# Side-chain variants of a minibinder against a Bacillota flavin-nucleotide-binding protein

Target, a flavin-nucleotide-binding protein from Bacillota (possibly a single domain of it): MLPDKVRKLFQEHLWYIATYGDEPNVVPVGFKCVCDDGRLAIGAVLLETTLENIKANGKIAVSCANPLTGEAYQIKGTAKIVTEGEAYEHYQKLTEDTFKGTMSLKCAVIITPEKLINCSPNEHNKEDISL

Starting minibinder, 94 residues: SPLPGPSAADLLFLIQMGLDSLSEFKNGQKSVFKTVDDVVSPTISVAEDVILNLKKHPGDKELRKQAIKLIDVALQYAGPKKAKRLNELKKKIQ

The site on the target has two main regions. One is a set of loops and strands that includes His13, Leu14 and the stretch from Pro28 to Asp36, with the helical residues Gln11 and Glu12 alongside. The other runs along a helical surface from Glu86 to Phe99 and into a loop bearing Lys100, Thr102 and Met103.

In the starting model, the binder's N-terminal loop lies against target Cys33, Ala87 and His90. Its first helix covers the area around target Gly30 and Lys32, while a connecting loop and the second helix meet target residues 97 to 103. All structures and effects on binding described here are computed predictions, not laboratory measurements.

Each variant carries one edit to the binder and is compared with the parent sequence, meaning the best design up to that point. An edit is carried forward only when it improves on that parent.

## The N-terminal loop at target Cys33 and His90

The p.Leu3Gln variant is predicted to bind more weakly than the starting design. In the parent sequence, binder Leu3 rests against target Cys33, Ala87 and His90. Glutamine is similar in size but ends in a polar amide, which may be a poor substitute for a branched hydrocarbon on this patch. The variant cannot be placed reliably on the target, so this inference rests on the parent's contacts alone. Leu3 stays.

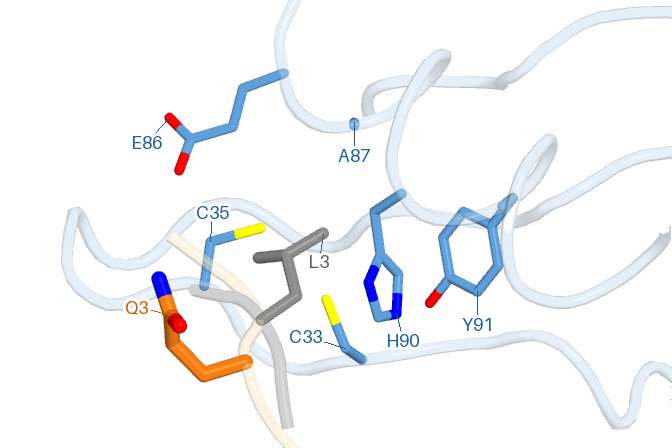
Close-up of p.Leu3Gln, with the old side chain in gray, the new one in orange and target residues, including Cys33, Ala87 and His90, in blue. Only one of the repeated predictions is pictured each time, with dashes for its possible hydrogen bonds; the text goes by what most predictions agree on, which may be fewer bonds.

## The second helix and connecting loop around target Phe99

In the second helix, p.Ser45Leu is computed to be unfavorable and is set aside. Binder Ser45 forms a hydrogen bond to the backbone of target Asp97 and sits against Thr98. A leucine side chain cannot make that bond and needs considerably more room. Crowding is a plausible cause, although the modelled arrangement is too uncertain to show where the leucine would go.

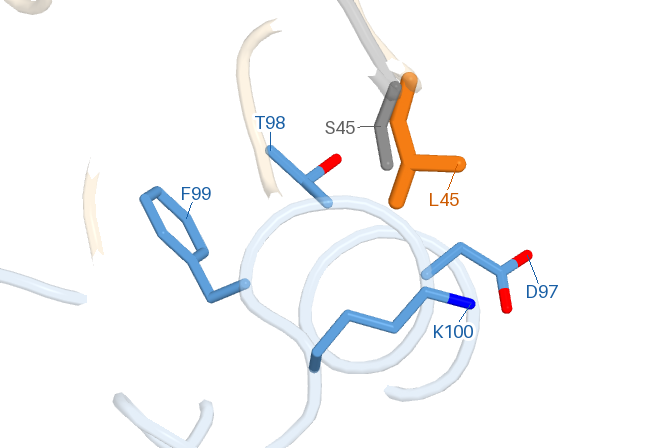
The p.Ser45Leu edit beside target Asp97, Thr98, Phe99 and Lys100.

With p.Pro42Phe, the modelled interaction gets much stronger. Proline at this position in the binder's second helix touches target Phe99, whereas phenylalanine lies against both Phe99 and Thr98. The aromatic ring probably buries more nonpolar surface, and replacing proline also restores a backbone NH that may help the helix. The variant does not separate these effects. It becomes the parent sequence.

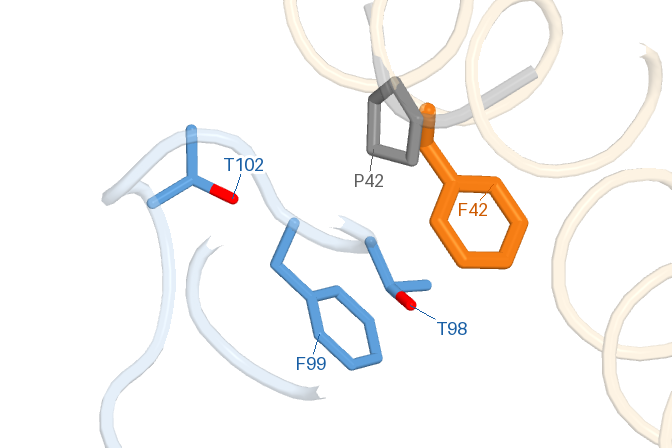
Binder position 42 in p.Pro42Phe, shown with target Thr98, Phe99 and Thr102.

The edit p.Phe33Met is predicted to destabilize the complex markedly. From the connecting loop, binder Phe33 contacts target Phe99 and Met103. Methionine keeps only the Phe99 contact, and binder Met17 also loses touch with target Met103. A broad, rigid ring appears to hold this hydrophobic cluster together better than a flexible chain does, and Phe33 is retained.

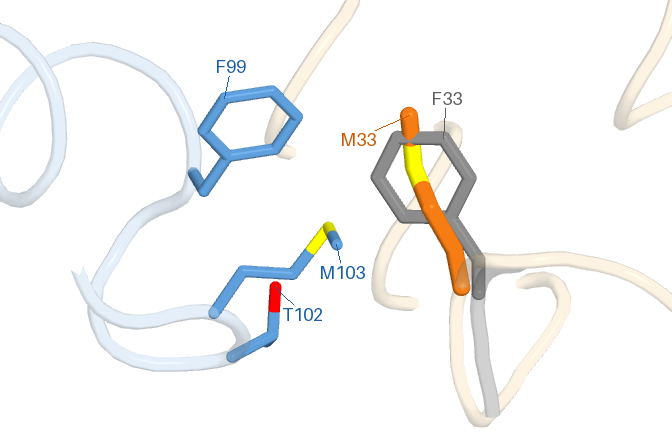
The p.Phe33Met edit with target Phe99, Thr102 and Met103.

## The N-terminal loop and first helix near target Gln11 and Lys32

Introducing p.Ser7Glu makes the modelled interaction weaker. In the current parent, the binder's loop residue Ser7 hydrogen-bonds to the backbone of target Gln11 and lies against Glu12. Glutamate gives up both contacts and only grazes Gln11, while a hydrogen bond appears elsewhere between binder Ser45 and target Lys100. The edit also brings a negative charge near target Glu12, so repulsion may contribute. It is not kept.

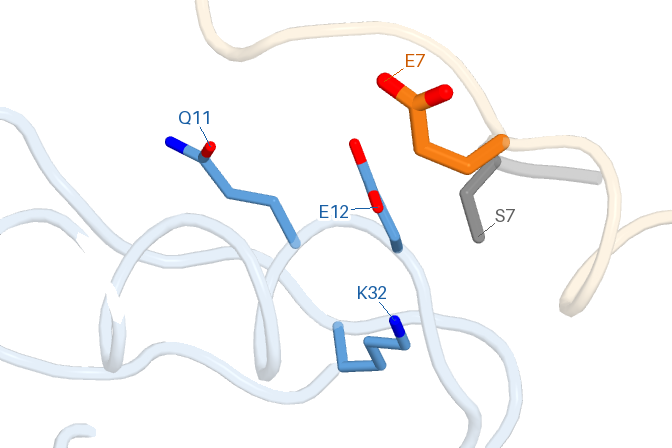
Target Gln11, Glu12 and Lys32 around the p.Ser7Glu edit.

The p.Pro4Phe variant is predicted to bind far more weakly. Binder Pro4 sits on target Cys33, but the phenylalanine meets Gln11 instead. Other parts of the binder let go as well: Ser1 loses its hydrogen bond to target Asp36, Leu3 leaves target Ala87, and Asp10 leaves target Gly30. These scattered losses suggest that the restricted backbone of proline positions the whole N-terminal segment. Pro4 remains.

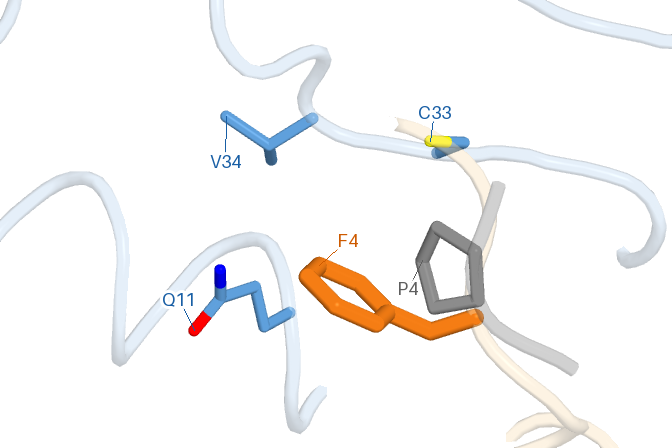
Close-up of p.Pro4Phe with target Gln11, Cys33 and Val34.

Predicted binding is essentially unchanged by p.Ser7Lys, so the parent keeps serine. Like glutamate, lysine loses the bond to the target Gln11 backbone and the contact with Glu12, and the bond from binder Ser45 to target Lys100 again appears. Because the two variants share these changes but differ in outcome, charge is a likely distinction. A positive side chain near target Glu12 may offset a loss that a negative one cannot.

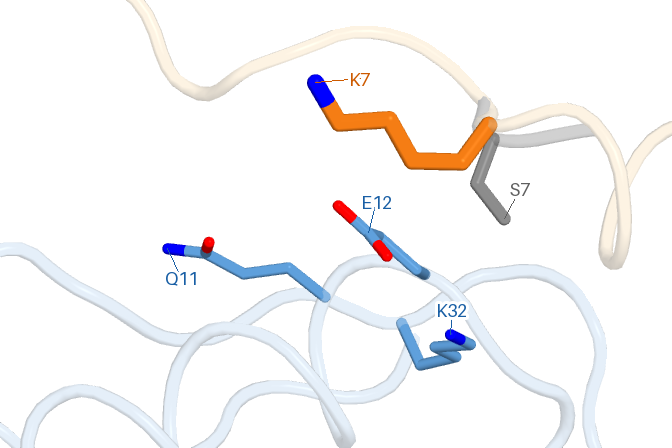
The p.Ser7Lys edit alongside target Gln11, Glu12 and Lys32.

In the first helix, p.Asp10Ala is computed to be strongly unfavorable. Binder Asp10 touches target Gly30 and Lys32 and forms a salt bridge with the lysine. Alanine retains only the Gly30 contact, and the hydrogen bond from binder Ser1 to target Asp36 also disappears. A methyl group offers no polar interaction in place of the carboxylate, which probably accounts for much of the loss. The edit is dropped.

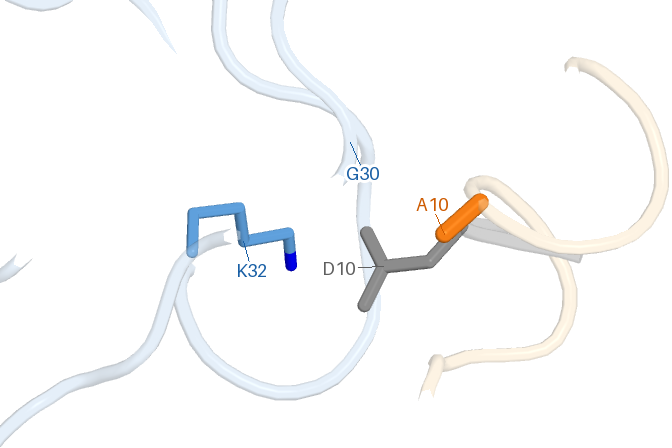
Binder position 10 in p.Asp10Ala, with target Gly30 and Lys32.

## The second helix at target Leu94 and Thr98

The edit p.Asp49Gln is predicted to stabilize the complex. Binder Asp49 scarcely reaches target Thr98, whereas glutamine, longer by one methylene group, forms a hydrogen bond with it. Elsewhere, binder Leu3 gains a contact with target Glu86. The extra reach may explain the benefit, as may the removal of a negative charge from the edge of the interface. Gln49 joins Phe42 in the parent sequence.

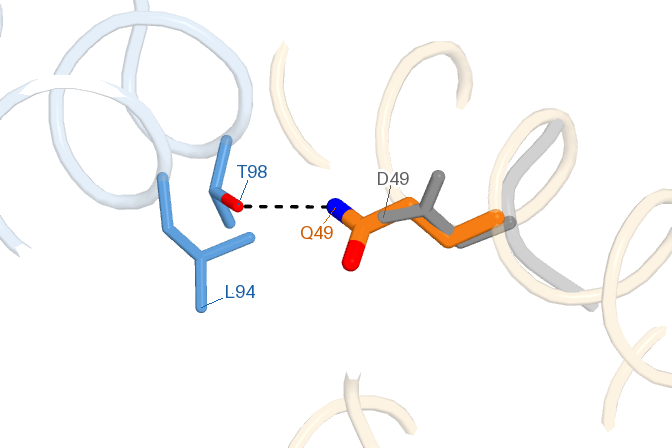
The p.Asp49Gln edit next to target Leu94 and Thr98.

## Both helices against the target loops

With p.Asp10Glu, the modelled interaction gets much weaker, and the parent stands. Glutamate preserves the contacts with target Gly30 and Lys32, including the salt bridge, and the only loss is between binder Leu3 and target Glu86. The contacts do not explain so large an effect. The longer side chain may have to adopt a strained conformation to fit the same space.

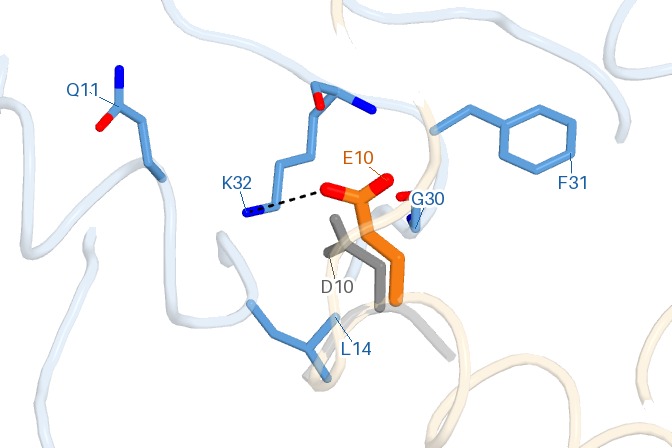
Close-up of p.Asp10Glu among target Gln11, Leu14, Gly30, Phe31 and Lys32.

The same lengthening in the second helix, p.Asp38Glu, is computed to be neutral. Either acid at binder position 38 rests against target Thr102, and no other contact changes. This position seems to have room for an extra methylene group but gains nothing from it, so Asp38 stays.

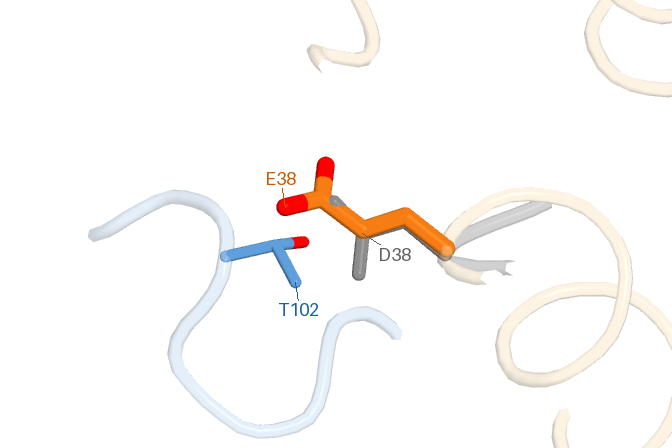
The p.Asp38Glu edit with target Thr102.

The p.Ala9Leu variant is predicted to bind much more weakly and is not carried forward. Both alanine and leucine at this first-helix position contact target His13, while binder Leu3 loses target Glu86 in the variant. These small differences leave the size of the effect unexplained. One possibility is that the helix lies so close to the target here that added bulk disturbs its seating.

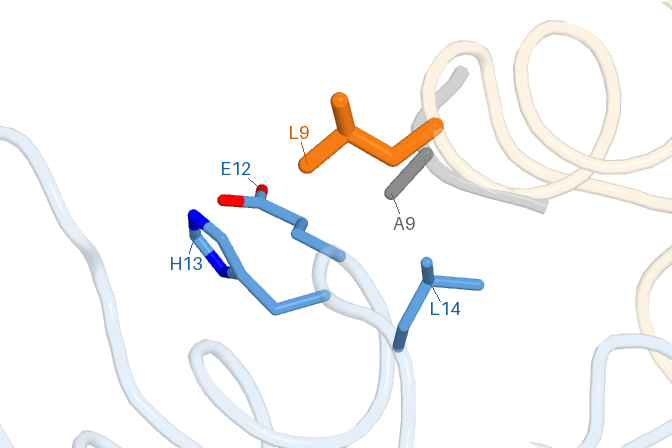
Target Glu12, His13 and Leu14 beside the p.Ala9Leu edit.

After p.Asp10Thr, the modelled interaction is about as strong as before. Threonine gives up the salt bridge with target Lys32, but it hydrogen-bonds to the backbone of Gly30 and lies against Gly30 and Phe31. In addition, binder Ser1 gains a backbone hydrogen bond to target Asp36, binder Ala9 meets target Leu14, and binder Leu14 meets target Thr98. Together with the alanine and glutamate variants, this suggests that position 10 needs a short side chain with a polar partner, which need not be a charged one. Asp10 remains in the parent.

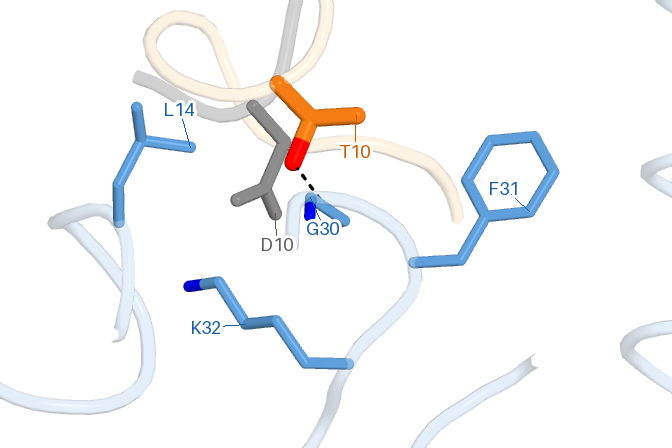
The p.Asp10Thr edit with target Leu14, Gly30, Phe31 and Lys32.

## The second helix along target Asp97 to Thr102

The edit p.Phe42His is predicted to destabilize the complex substantially. Binder Phe42 sits against target Thr98 and Phe99, but histidine only brushes them, and the contact between binder Leu3 and target Glu86 is lost. Histidine is also aromatic and also has a backbone NH, so the value of phenylalanine probably lies largely in its bigger, nonpolar face. Phe42 is kept.

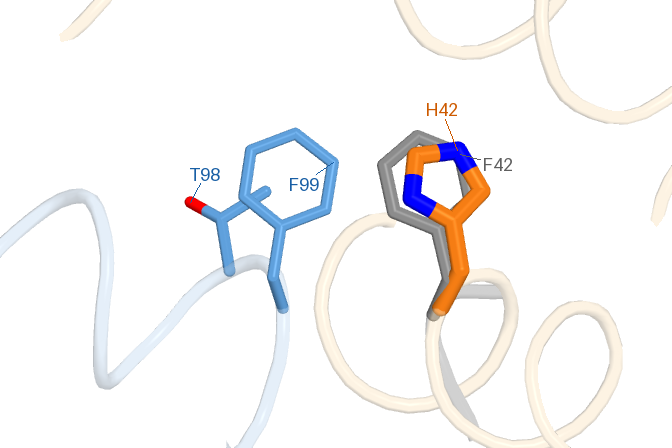
Binder position 42 in p.Phe42His, with target Thr98 and Phe99.

The p.Ser45Gly variant is predicted to bind far more tightly and becomes the parent sequence. Glycine loses the serine's hydrogen bond to the target Asp97 backbone and makes only glancing contact with Asp97, Thr98 and Lys100. Elsewhere, binder Glu48 forms a salt bridge with target Lys100 and binder Pro4 gains target Gln11. Against this, binder Met17 loses target Met103 and binder Gln49 loses its hydrogen bond to target Thr98.

Glycine usually costs a helix some stability, but here the absence of a side chain may let the helix settle better against the target and bring the charged pair together. That reading also fits the unfavorable prediction for the bulkier leucine at this position.

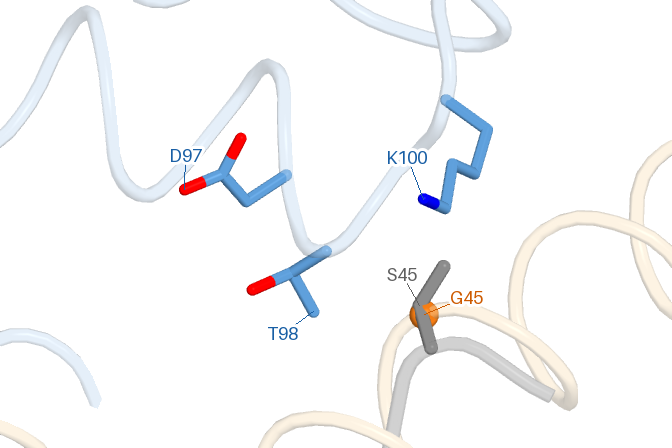
The p.Ser45Gly edit opposite target Asp97, Thr98 and Lys100.

No appreciable change in binding is computed for p.Asp38Asn. Asparagine touches target Thr102 as aspartate does, although binder Pro4 loses its contact with target Gln11. Taken with the glutamate variant, this implies that neither the charge nor the exact length of binder residue 38 matters much. The parent is unchanged.

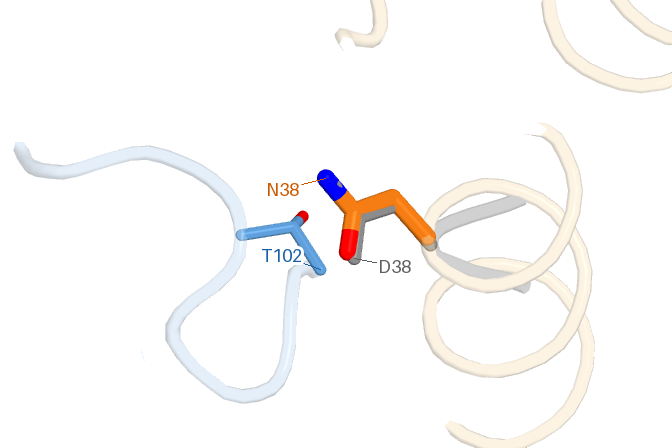
Close-up of p.Asp38Asn and target Thr102.

The p.Ser41Arg variant is predicted to bind about as tightly as the parent sequence. Binder Ser41 makes marginal contact with target Thr98, Lys100 and Thr102. Arginine lies along Lys100 and Thr102 and hydrogen-bonds to the Lys100 backbone. The cost of ordering a long side chain, or of placing a positive charge near a lysine, may cancel the value of these contacts. Ser41 is retained.

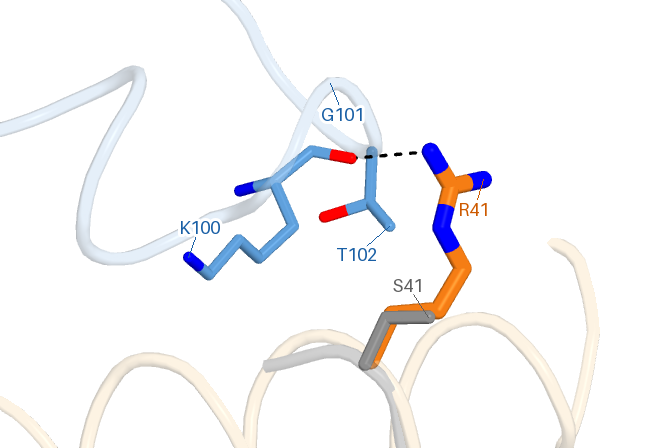
The p.Ser41Arg edit with target Lys100, Gly101 and Thr102.

## The whole interface

The best design overall combines p.Pro42Phe, p.Ser45Gly and p.Asp49Gln. It is predicted to bind far more tightly than the starting design, and its interface is modelled with confidence.

Final sequence: SPLPGPSAADLLFLIQMGLDSLSEFKNGQKSVFKTVDDVVSFTIGVAEQVILNLKKHPGDKELRKQAIKLIDVALQYAGPKKAKRLNELKKKIQ

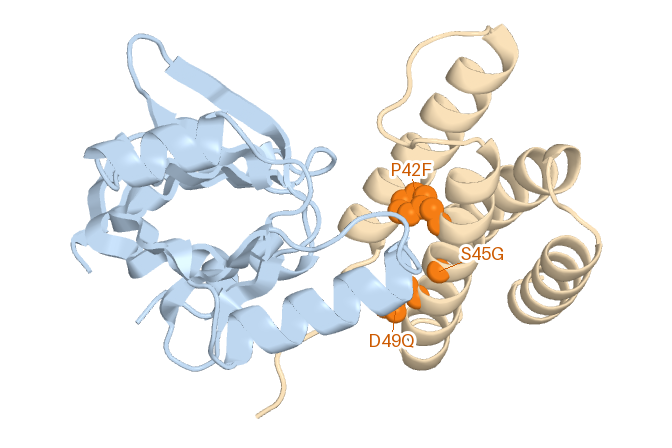
The whole final complex, with the target in pale blue, the binder in pale orange and the side chains that differ from the start as orange spheres.

Against this target, the predictions favor large nonpolar rings around target Phe99, supplied by binder Phe33 and Phe42. Binder Met17 and Val32 adjoin this cluster, and binder Phe13 covers target Leu14, Pro28 and Gly30, although no variant tests those positions. Along the binder's second helix, the models prefer glycine at position 45, which is accompanied by a salt bridge from Glu48 to target Lys100. They also prefer glutamine to aspartate at position 49, which in the final design rests on target Leu94.

Near the binder's N-terminus, the predictions favor a hydrophobic Leu3 and a rigid Pro4 against target Cys33, a small Ala9 against target His13, and a short polar residue, aspartate or threonine, at position 10. Other binder positions are more tolerant: serine or lysine serves at 7, aspartate, glutamate or asparagine at 38, and serine or arginine at 41.

The changes computed to be unfavorable, and so best avoided, are added bulk at binder positions 4, 9 and 45, a polar amide at 3, an acid at 7, alanine or glutamate at 10, methionine at 33 and histidine at 42.